# Substitutions in a minibinder against a PPOX class F420-dependent oxidoreductase

The target was a PPOX class F420-dependent oxidoreductase from Actinomycetota.

Target sequence: MADKKMNVADAQYISFTSFRQDGSAASTPVWVVPFRSGYAFTSDDTSFKVKRIAKNPRARIAPSTFRGVVAEGAEVLEGTAELLRGDDFKAVEKLIKRKYWLGWYLAIVPSQFFARFKMESAPGSVAILVVPDRGE

Starting binder sequence: GADEVAEEAMAKVKEYAGDDDLVLESVMDLINKEAKDPKTAAEIVERLLAKDEKRKLLSKANRKFFEELKGILQKPAEAEAQ

All structures and binding changes here were computed predictions rather than measurements.

## D29T+L69R

Judged against the parent (the best design so far, here the starting binder), the D29T+L69R variant's predicted hold on the target was far looser. No reliable pose emerged. In the parent, D29 in helix 2 had touched target Q12 and hydrogen-bonded to target Y13, while L69 in helix 4 lay against target L106 and F114. A charged arginine probably suited that oily patch poorly, though threonine may also have contributed.

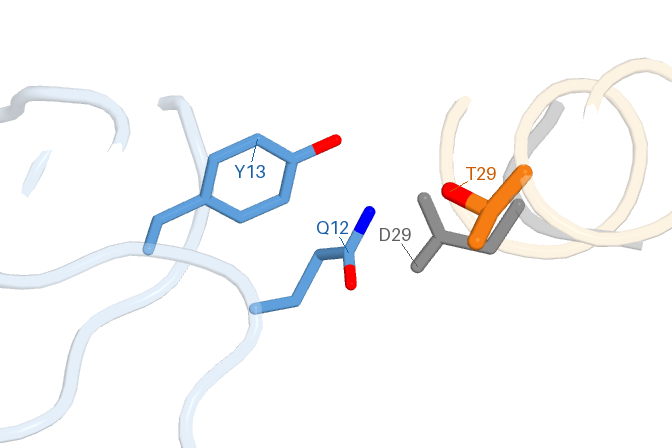
D29T overlaid on the parent's pose near target Q12 and Y13, with the old side chain gray, the new one orange and target residues blue. Only one of the repeated predictions is pictured each time, with dashes for its possible hydrogen bonds; a bond that most other predictions lack is treated as absent in the text.

## E25I+F65Y

Predicted engagement of the target by the E25I+F65Y variant waned sharply, leaving its placement uncertain. Binder E25 had rested against target Y13, T65 and F66, and binder F65 against target F113 and F114. Isoleucine removed a flexible polar side chain, while tyrosine brought a hydroxyl toward nonpolar rings. Either could have been costly.

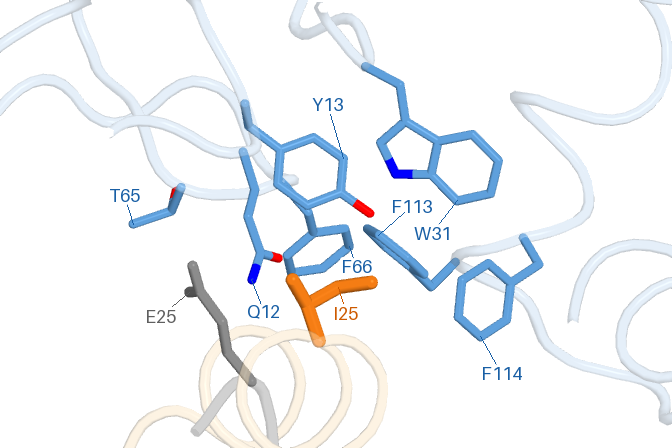
E25I, with target residues including Y13, T65 and F66.

## M28V+D29T+L69W

The M28V+D29T+L69W variant was predicted to bind far less avidly than the parent, and no dependable complex formed. Binder M28 had reached target L102 and F117, which the shorter valine might not manage. Tryptophan may have crowded the space beside target L106 and F114, and D29T again altered the hydrogen-bond partner of target Y13.

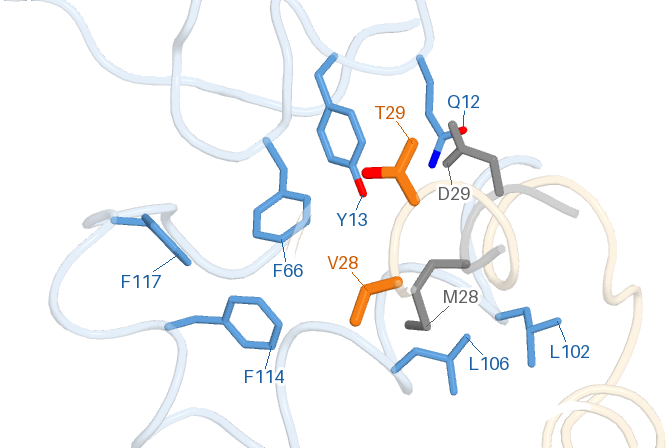
M28V and D29T, with target residues including Q12, Y13, L102 and F117.

## N32E+A35G+K64A

When N32E+A35G+K64A was introduced into the parent, predicted binding declined. Binder N32, in helix 2, had hydrogen-bonded to the backbone of target K99, W101 and L102. Glutamate lost the K99 bond but added bonds to target Q12 and the G103 backbone. Asparagine's amide can both donate and accept hydrogen bonds, whereas a carboxylate only accepts, which may have mattered. Binder G35 also lost alanine's backbone bond to target W101, while binder A64 still touched target F113.

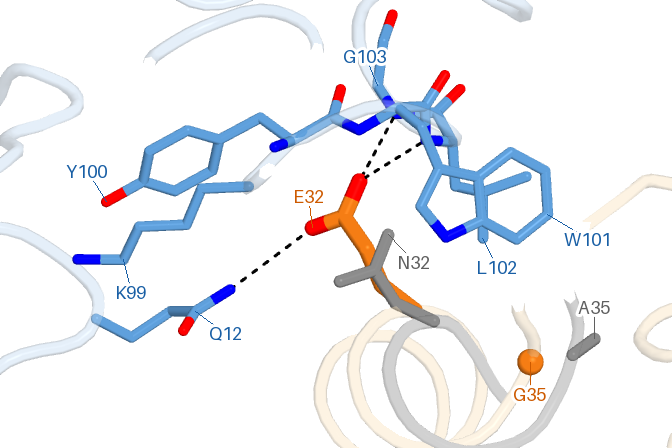
N32E and A35G beside target Q12 and the K99 to G103 segment.

## N32E+F65A

What N32E+F65A produced was weaker predicted binding. Binder E32 made the same exchange of hydrogen bonds as before. Binder A65 kept target F113 but no longer reached F114, which binder L24 and M28 now touched. Binder I31 lost target L102, and binder K33 came near the like-charged target K5. The shared N32E was a suspect in both declines, but it was never tested alone.

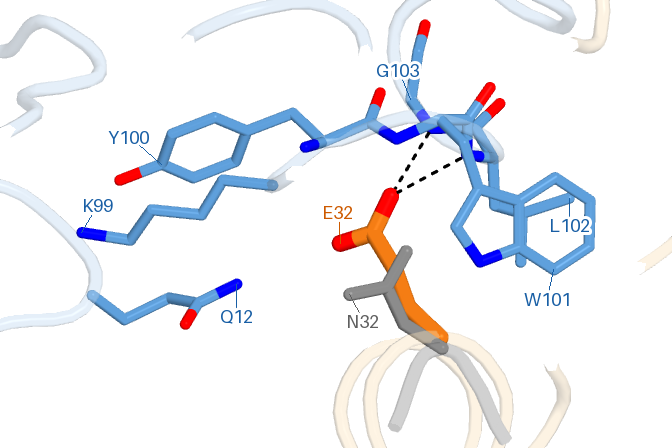
N32E with target Q12, K99, Y100, W101, L102 and G103.

## N32L+K36F

Relative to the parent, the N32L+K36F variant's modelled hold was far looser, with no trustworthy pose. Leucine could not reproduce the side-chain hydrogen bonds from binder N32 to the target backbone, a plausible cause. Binder K36, in a loop, had only grazed target W101, so the effect of phenylalanine there was unclear.

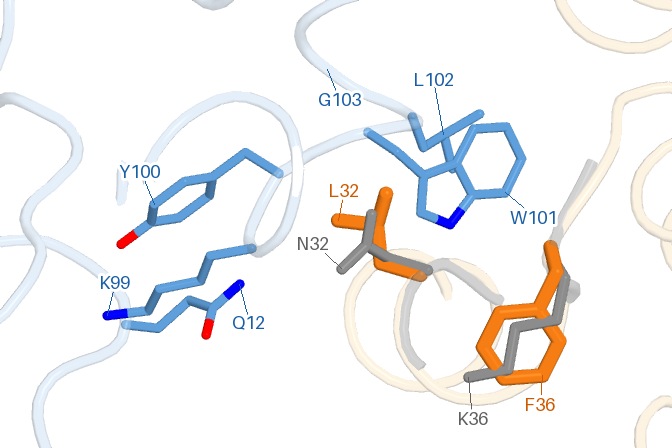
N32L and K36F overlaid on the parent's pose near target K99 to G103.

## A35I+P38I

Modelled engagement by the A35I+P38I variant fell steeply, and the binder could not be placed with confidence. The backbone of binder A35 had hydrogen-bonded to target W101, and binder P38, in helix 3, had contacted target W101 and Y105. Bulky, branched isoleucines may have distorted the turn that fitted around the tryptophan.

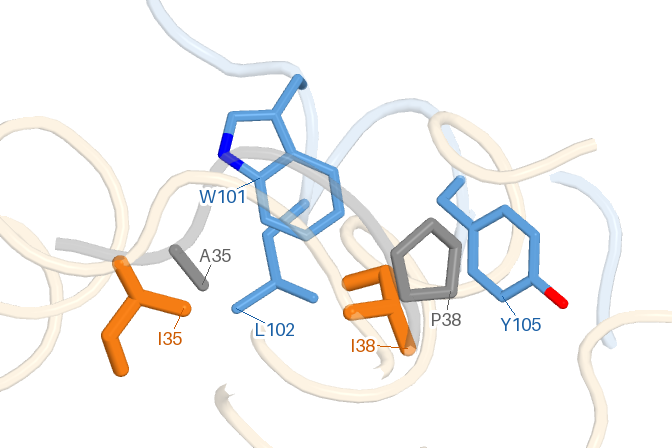
A35I and P38I overlaid on the parent's pose beside target W101, L102 and Y105.

## E68Q+P76K

The E68Q+P76K variant was expected to bind more avidly than the parent, and it became the new parent. Both helix 4 positions kept their partners: target F113 and F114 for binder Q68, and target Y105 for binder K76. Binder E25 gained a hydrogen bond to the target F66 backbone, while binder P38 and L73 lost Y105. A neutral amide may have suited the aromatic rings better than a carboxylate, and removing proline may have steadied the helix, but the two effects were not separated.

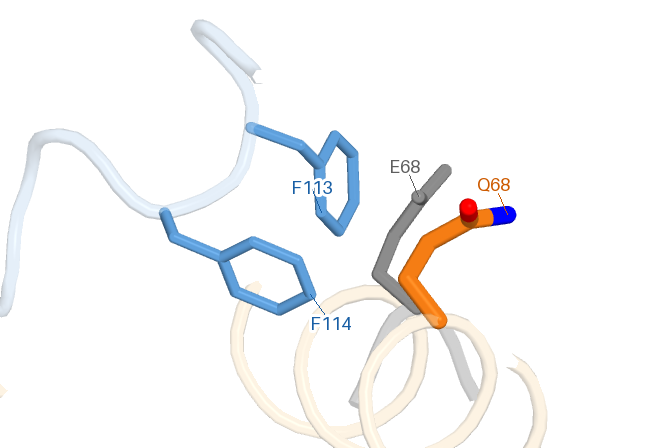
E68Q beside target F113 and F114.

## I31L+A35V

With I31L+A35V in the parent, predicted binding dropped sharply. Binder L31 still touched target L102, and binder V35 kept the backbone bond to target W101. Farther away, binder E25 lost contact with target Y13 and binder D29 with target Q12, while binder Y16 gained a bond to the target A2 backbone. Helix 2 may have shifted, but these modest changes did not explain so large a loss.

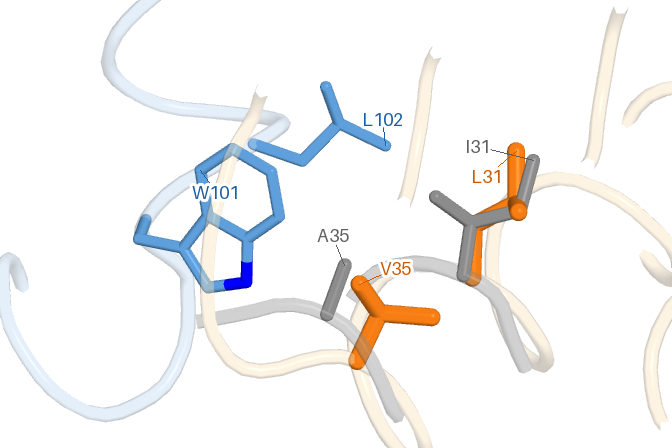
I31L and A35V near target W101 and L102.

## L22F+N32T

L22F+N32T produced much weaker modelled binding. Binder F22 reached target K4, where leucine had had no steady partner. Binder T32 touched target Y100 and L102 and kept its own backbone bond to W101, but lost the bonds to the backbone of target K99, W101 and L102. Threonine was probably too short to replace the asparagine amide.

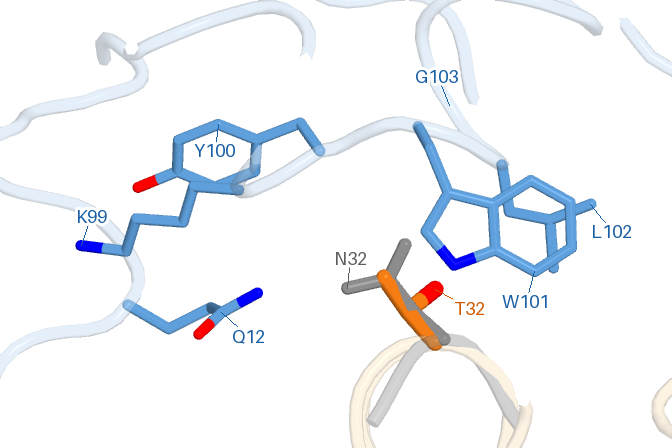
N32T beside target Q12 and K99 to G103.

## S26V+N32H

Against the parent, the S26V+N32H variant's predicted grip was far looser, and its pose was unresolved. Binder S26 had made no lasting target contact, so suspicion fell mainly on binder position 32. Histidine can donate and accept hydrogen bonds, but its ring may not have matched the geometry of the target backbone around W101.

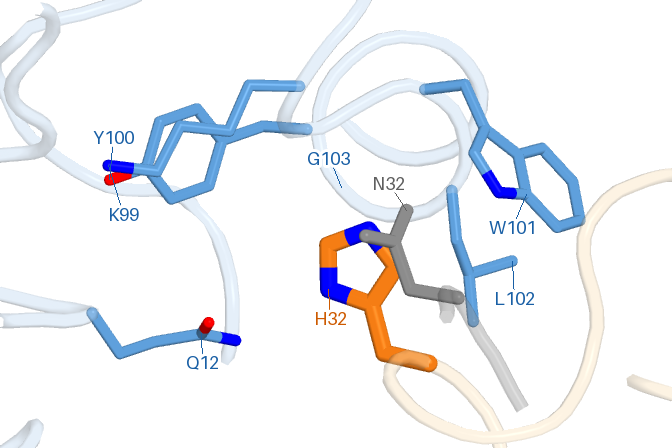
N32H with target Q12 and the stretch from K99 to G103.

## D29N+Q68G

Predicted engagement by the D29N+Q68G variant persisted essentially unchanged, and the parent was retained. Binder N29 preserved aspartate's contacts with target Q12 and Y13, including the Y13 hydrogen bond. Binder G68 all but lost target F113 and F114. Unless the substitutions offset each other, neither the charge at 29 nor the side chain at 68 was essential.

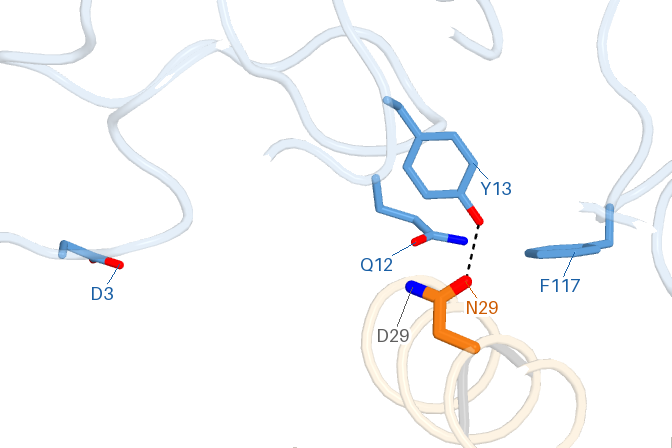
D29N with target D3, Q12, Y13 and F117.

## P38I+N62E

The P38I+N62E variant was predicted to bind less avidly than the parent. Binder I38 kept target W101 and added Y105, but binder A35 traded its backbone bond to W101 for simple contact. Binder N62 had hydrogen-bonded to target R116, yet glutamate found no steady partner despite its complementary charge. Binder Q68 also lost target F114. The missing hydrogen bonds may have outweighed the added packing.

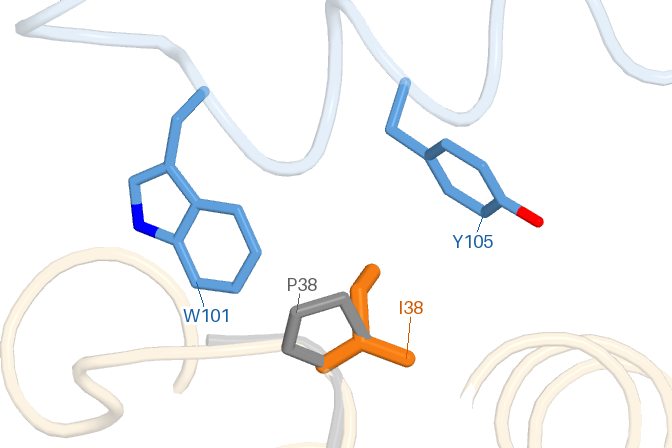
P38I next to target W101 and Y105.

## A17E+E25R+V45A

When A17E+E25R+V45A was introduced, predicted binding improved, and this variant became the parent. Binder R25 left target Y13 and T65, lay against F66 and F117, and hydrogen-bonded to the backbone of target F117 and K118 instead of F66. Binder D19 replaced D21 in the salt bridge to target R67, binder D29 gained a bond to target Q12, and binder N32 touched target Y100. Arginine's reach and hydrogen-bond donors suited backbone carbonyls, but binder positions 17 and 45, without steady target contacts, could have helped indirectly.

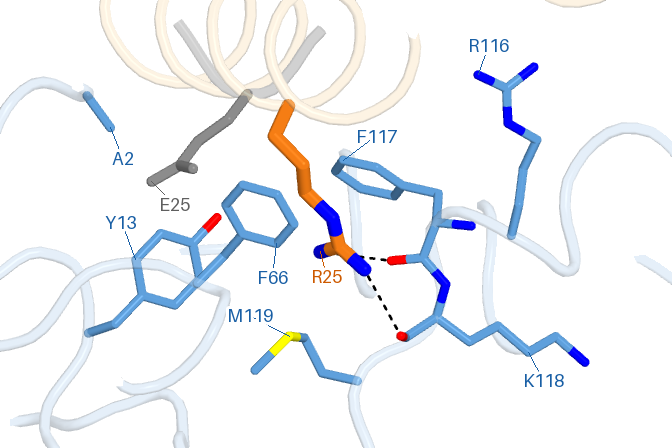
E25R, with target residues including Y13, F66, F117 and K118.

## R25L+A35Q+I72M

What R25L+A35Q+I72M yielded was far weaker predicted binding, without a credible pose. Leucine could not make binder R25's bonds to the target backbone. Glutamine enlarged binder position 35 beside target W101, and methionine replaced binder I72, which had nestled against target Y105, V109 and F114. Any of these could have been responsible.

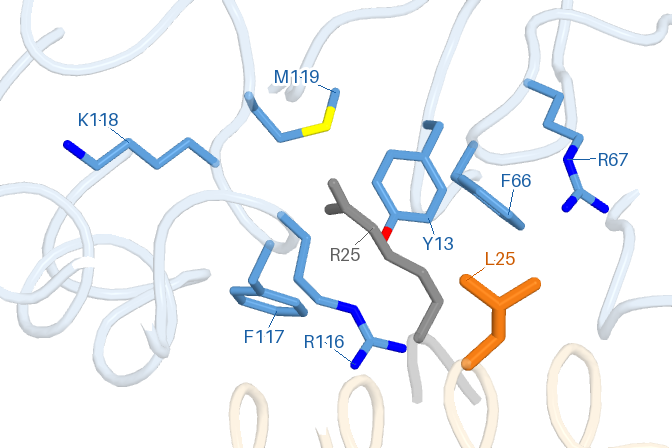
R25L overlaid on the parent's pose, with target residues including F66, F117 and K118.

## Y16I+L22Q+A61L

Compared with the parent, the Y16I+L22Q+A61L variant's computed hold was looser. Binder Y16 had touched target M1 and A2, and binder L22 had touched A2. Their replacements gave up those contacts, with Q22 only brushing target F66 and R67. Binder L61 gained contact with target R116, but binder D29 lost its bond to target Q12 and binder Q68 lost target F114. The gain apparently did not cover the losses.

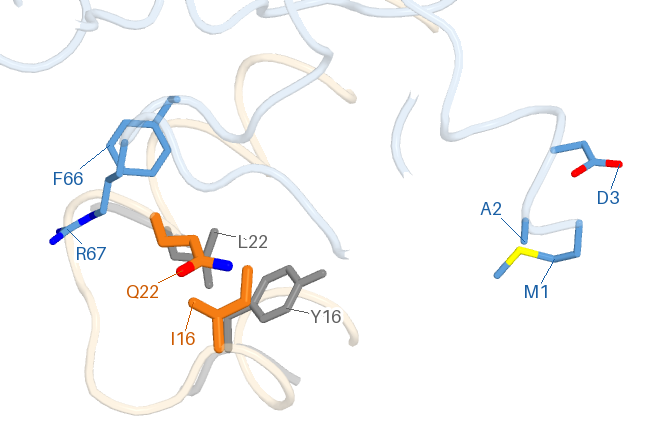
Y16I and L22Q with target M1, A2, D3, F66 and R67.

## L69E+I72S

Computed engagement by the L69E+I72S variant waned drastically, and no convincing complex remained. Binder L69 and I72 had together covered target Y105, L106, V109 and F114. A carboxylate and a small hydroxyl probably could not replace hydrocarbon against that nonpolar surface.

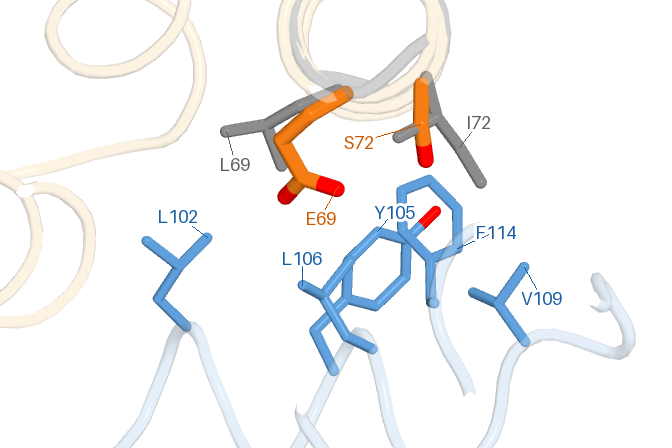
L69E and I72S overlaid on the parent's pose near target Y105, L106, V109 and F114.

## R25E+R47F

The R25E+R47F variant was expected to bind more avidly than the parent and was carried forward. Binder E25 returned to target Y13, T65 and F66, including the F66 backbone bond, and binder D21 took back the target R67 salt bridge from D19. Binder D29 lost its bond to target Q12, and binder N32 lost target Y100. Binder position 47, in helix 3, had no steady target contact before or after, so any contribution was presumably indirect. Because both directions of the swap at 25 accompanied gains, neither residue could be called superior.

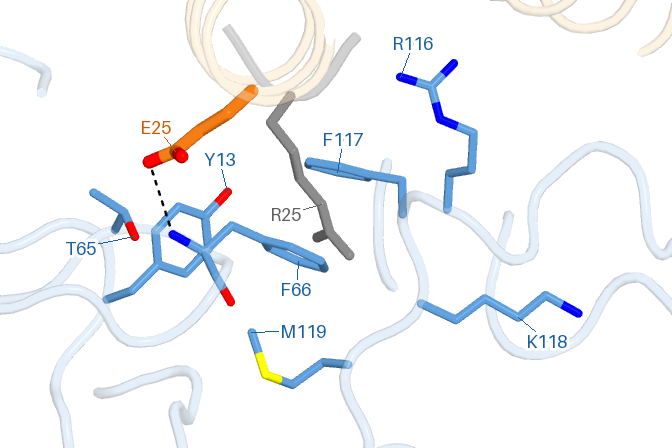
R25E, with target residues including Y13, T65, F66, F117 and K118.

## The resulting design

The best design carried A17E+V45A+R47F+E68Q+P76K. It was predicted to bind far better than the starting binder, with a confidently modelled interface.

Final binder sequence: GADEVAEEAMAKVKEYEGDDDLVLESVMDLINKEAKDPKTAAEIAEFLLAKDEKRKLLSKANRKFFEQLKGILQKKAEAEAQ

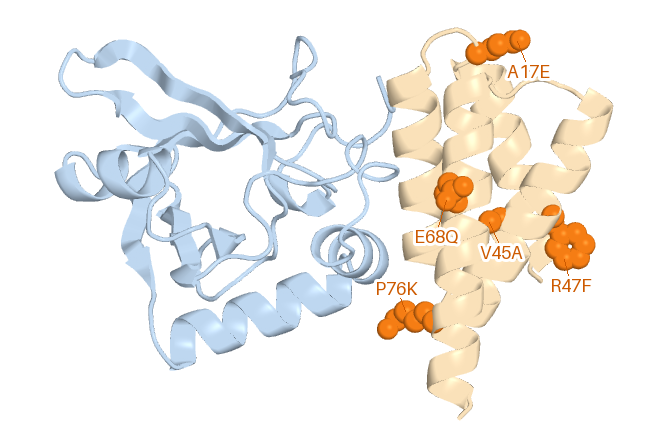
The final complex, with the target pale blue, the binder pale orange and side chains that differ from the start as orange spheres.

## What the predictions favored

The predictions favored asparagine at binder position 32, hydrogen-bonded to the backbone of target K99, W101 and L102, and a small alanine at binder position 35 beside W101. Every variant altering either position lost ground, although each carried other substitutions.

They also favored nonpolar binder side chains at M28, I31, F65, L69, I72 and L73, covering target L102, Y105, L106, V109, F114 and F117. Binder Q68 and K76 bordered this patch, and position 68 appeared tolerant.

On the polar side, the favored binder residues were glutamate or arginine at 25 to reach the target backbone, aspartate or asparagine at 29 for target Y13, an aspartate near target R67, and N62 for target R116. The predictions argued against charged or much larger residues at binder position 69, a small polar one at 72, aliphatic residues at 25 and added bulk at 35.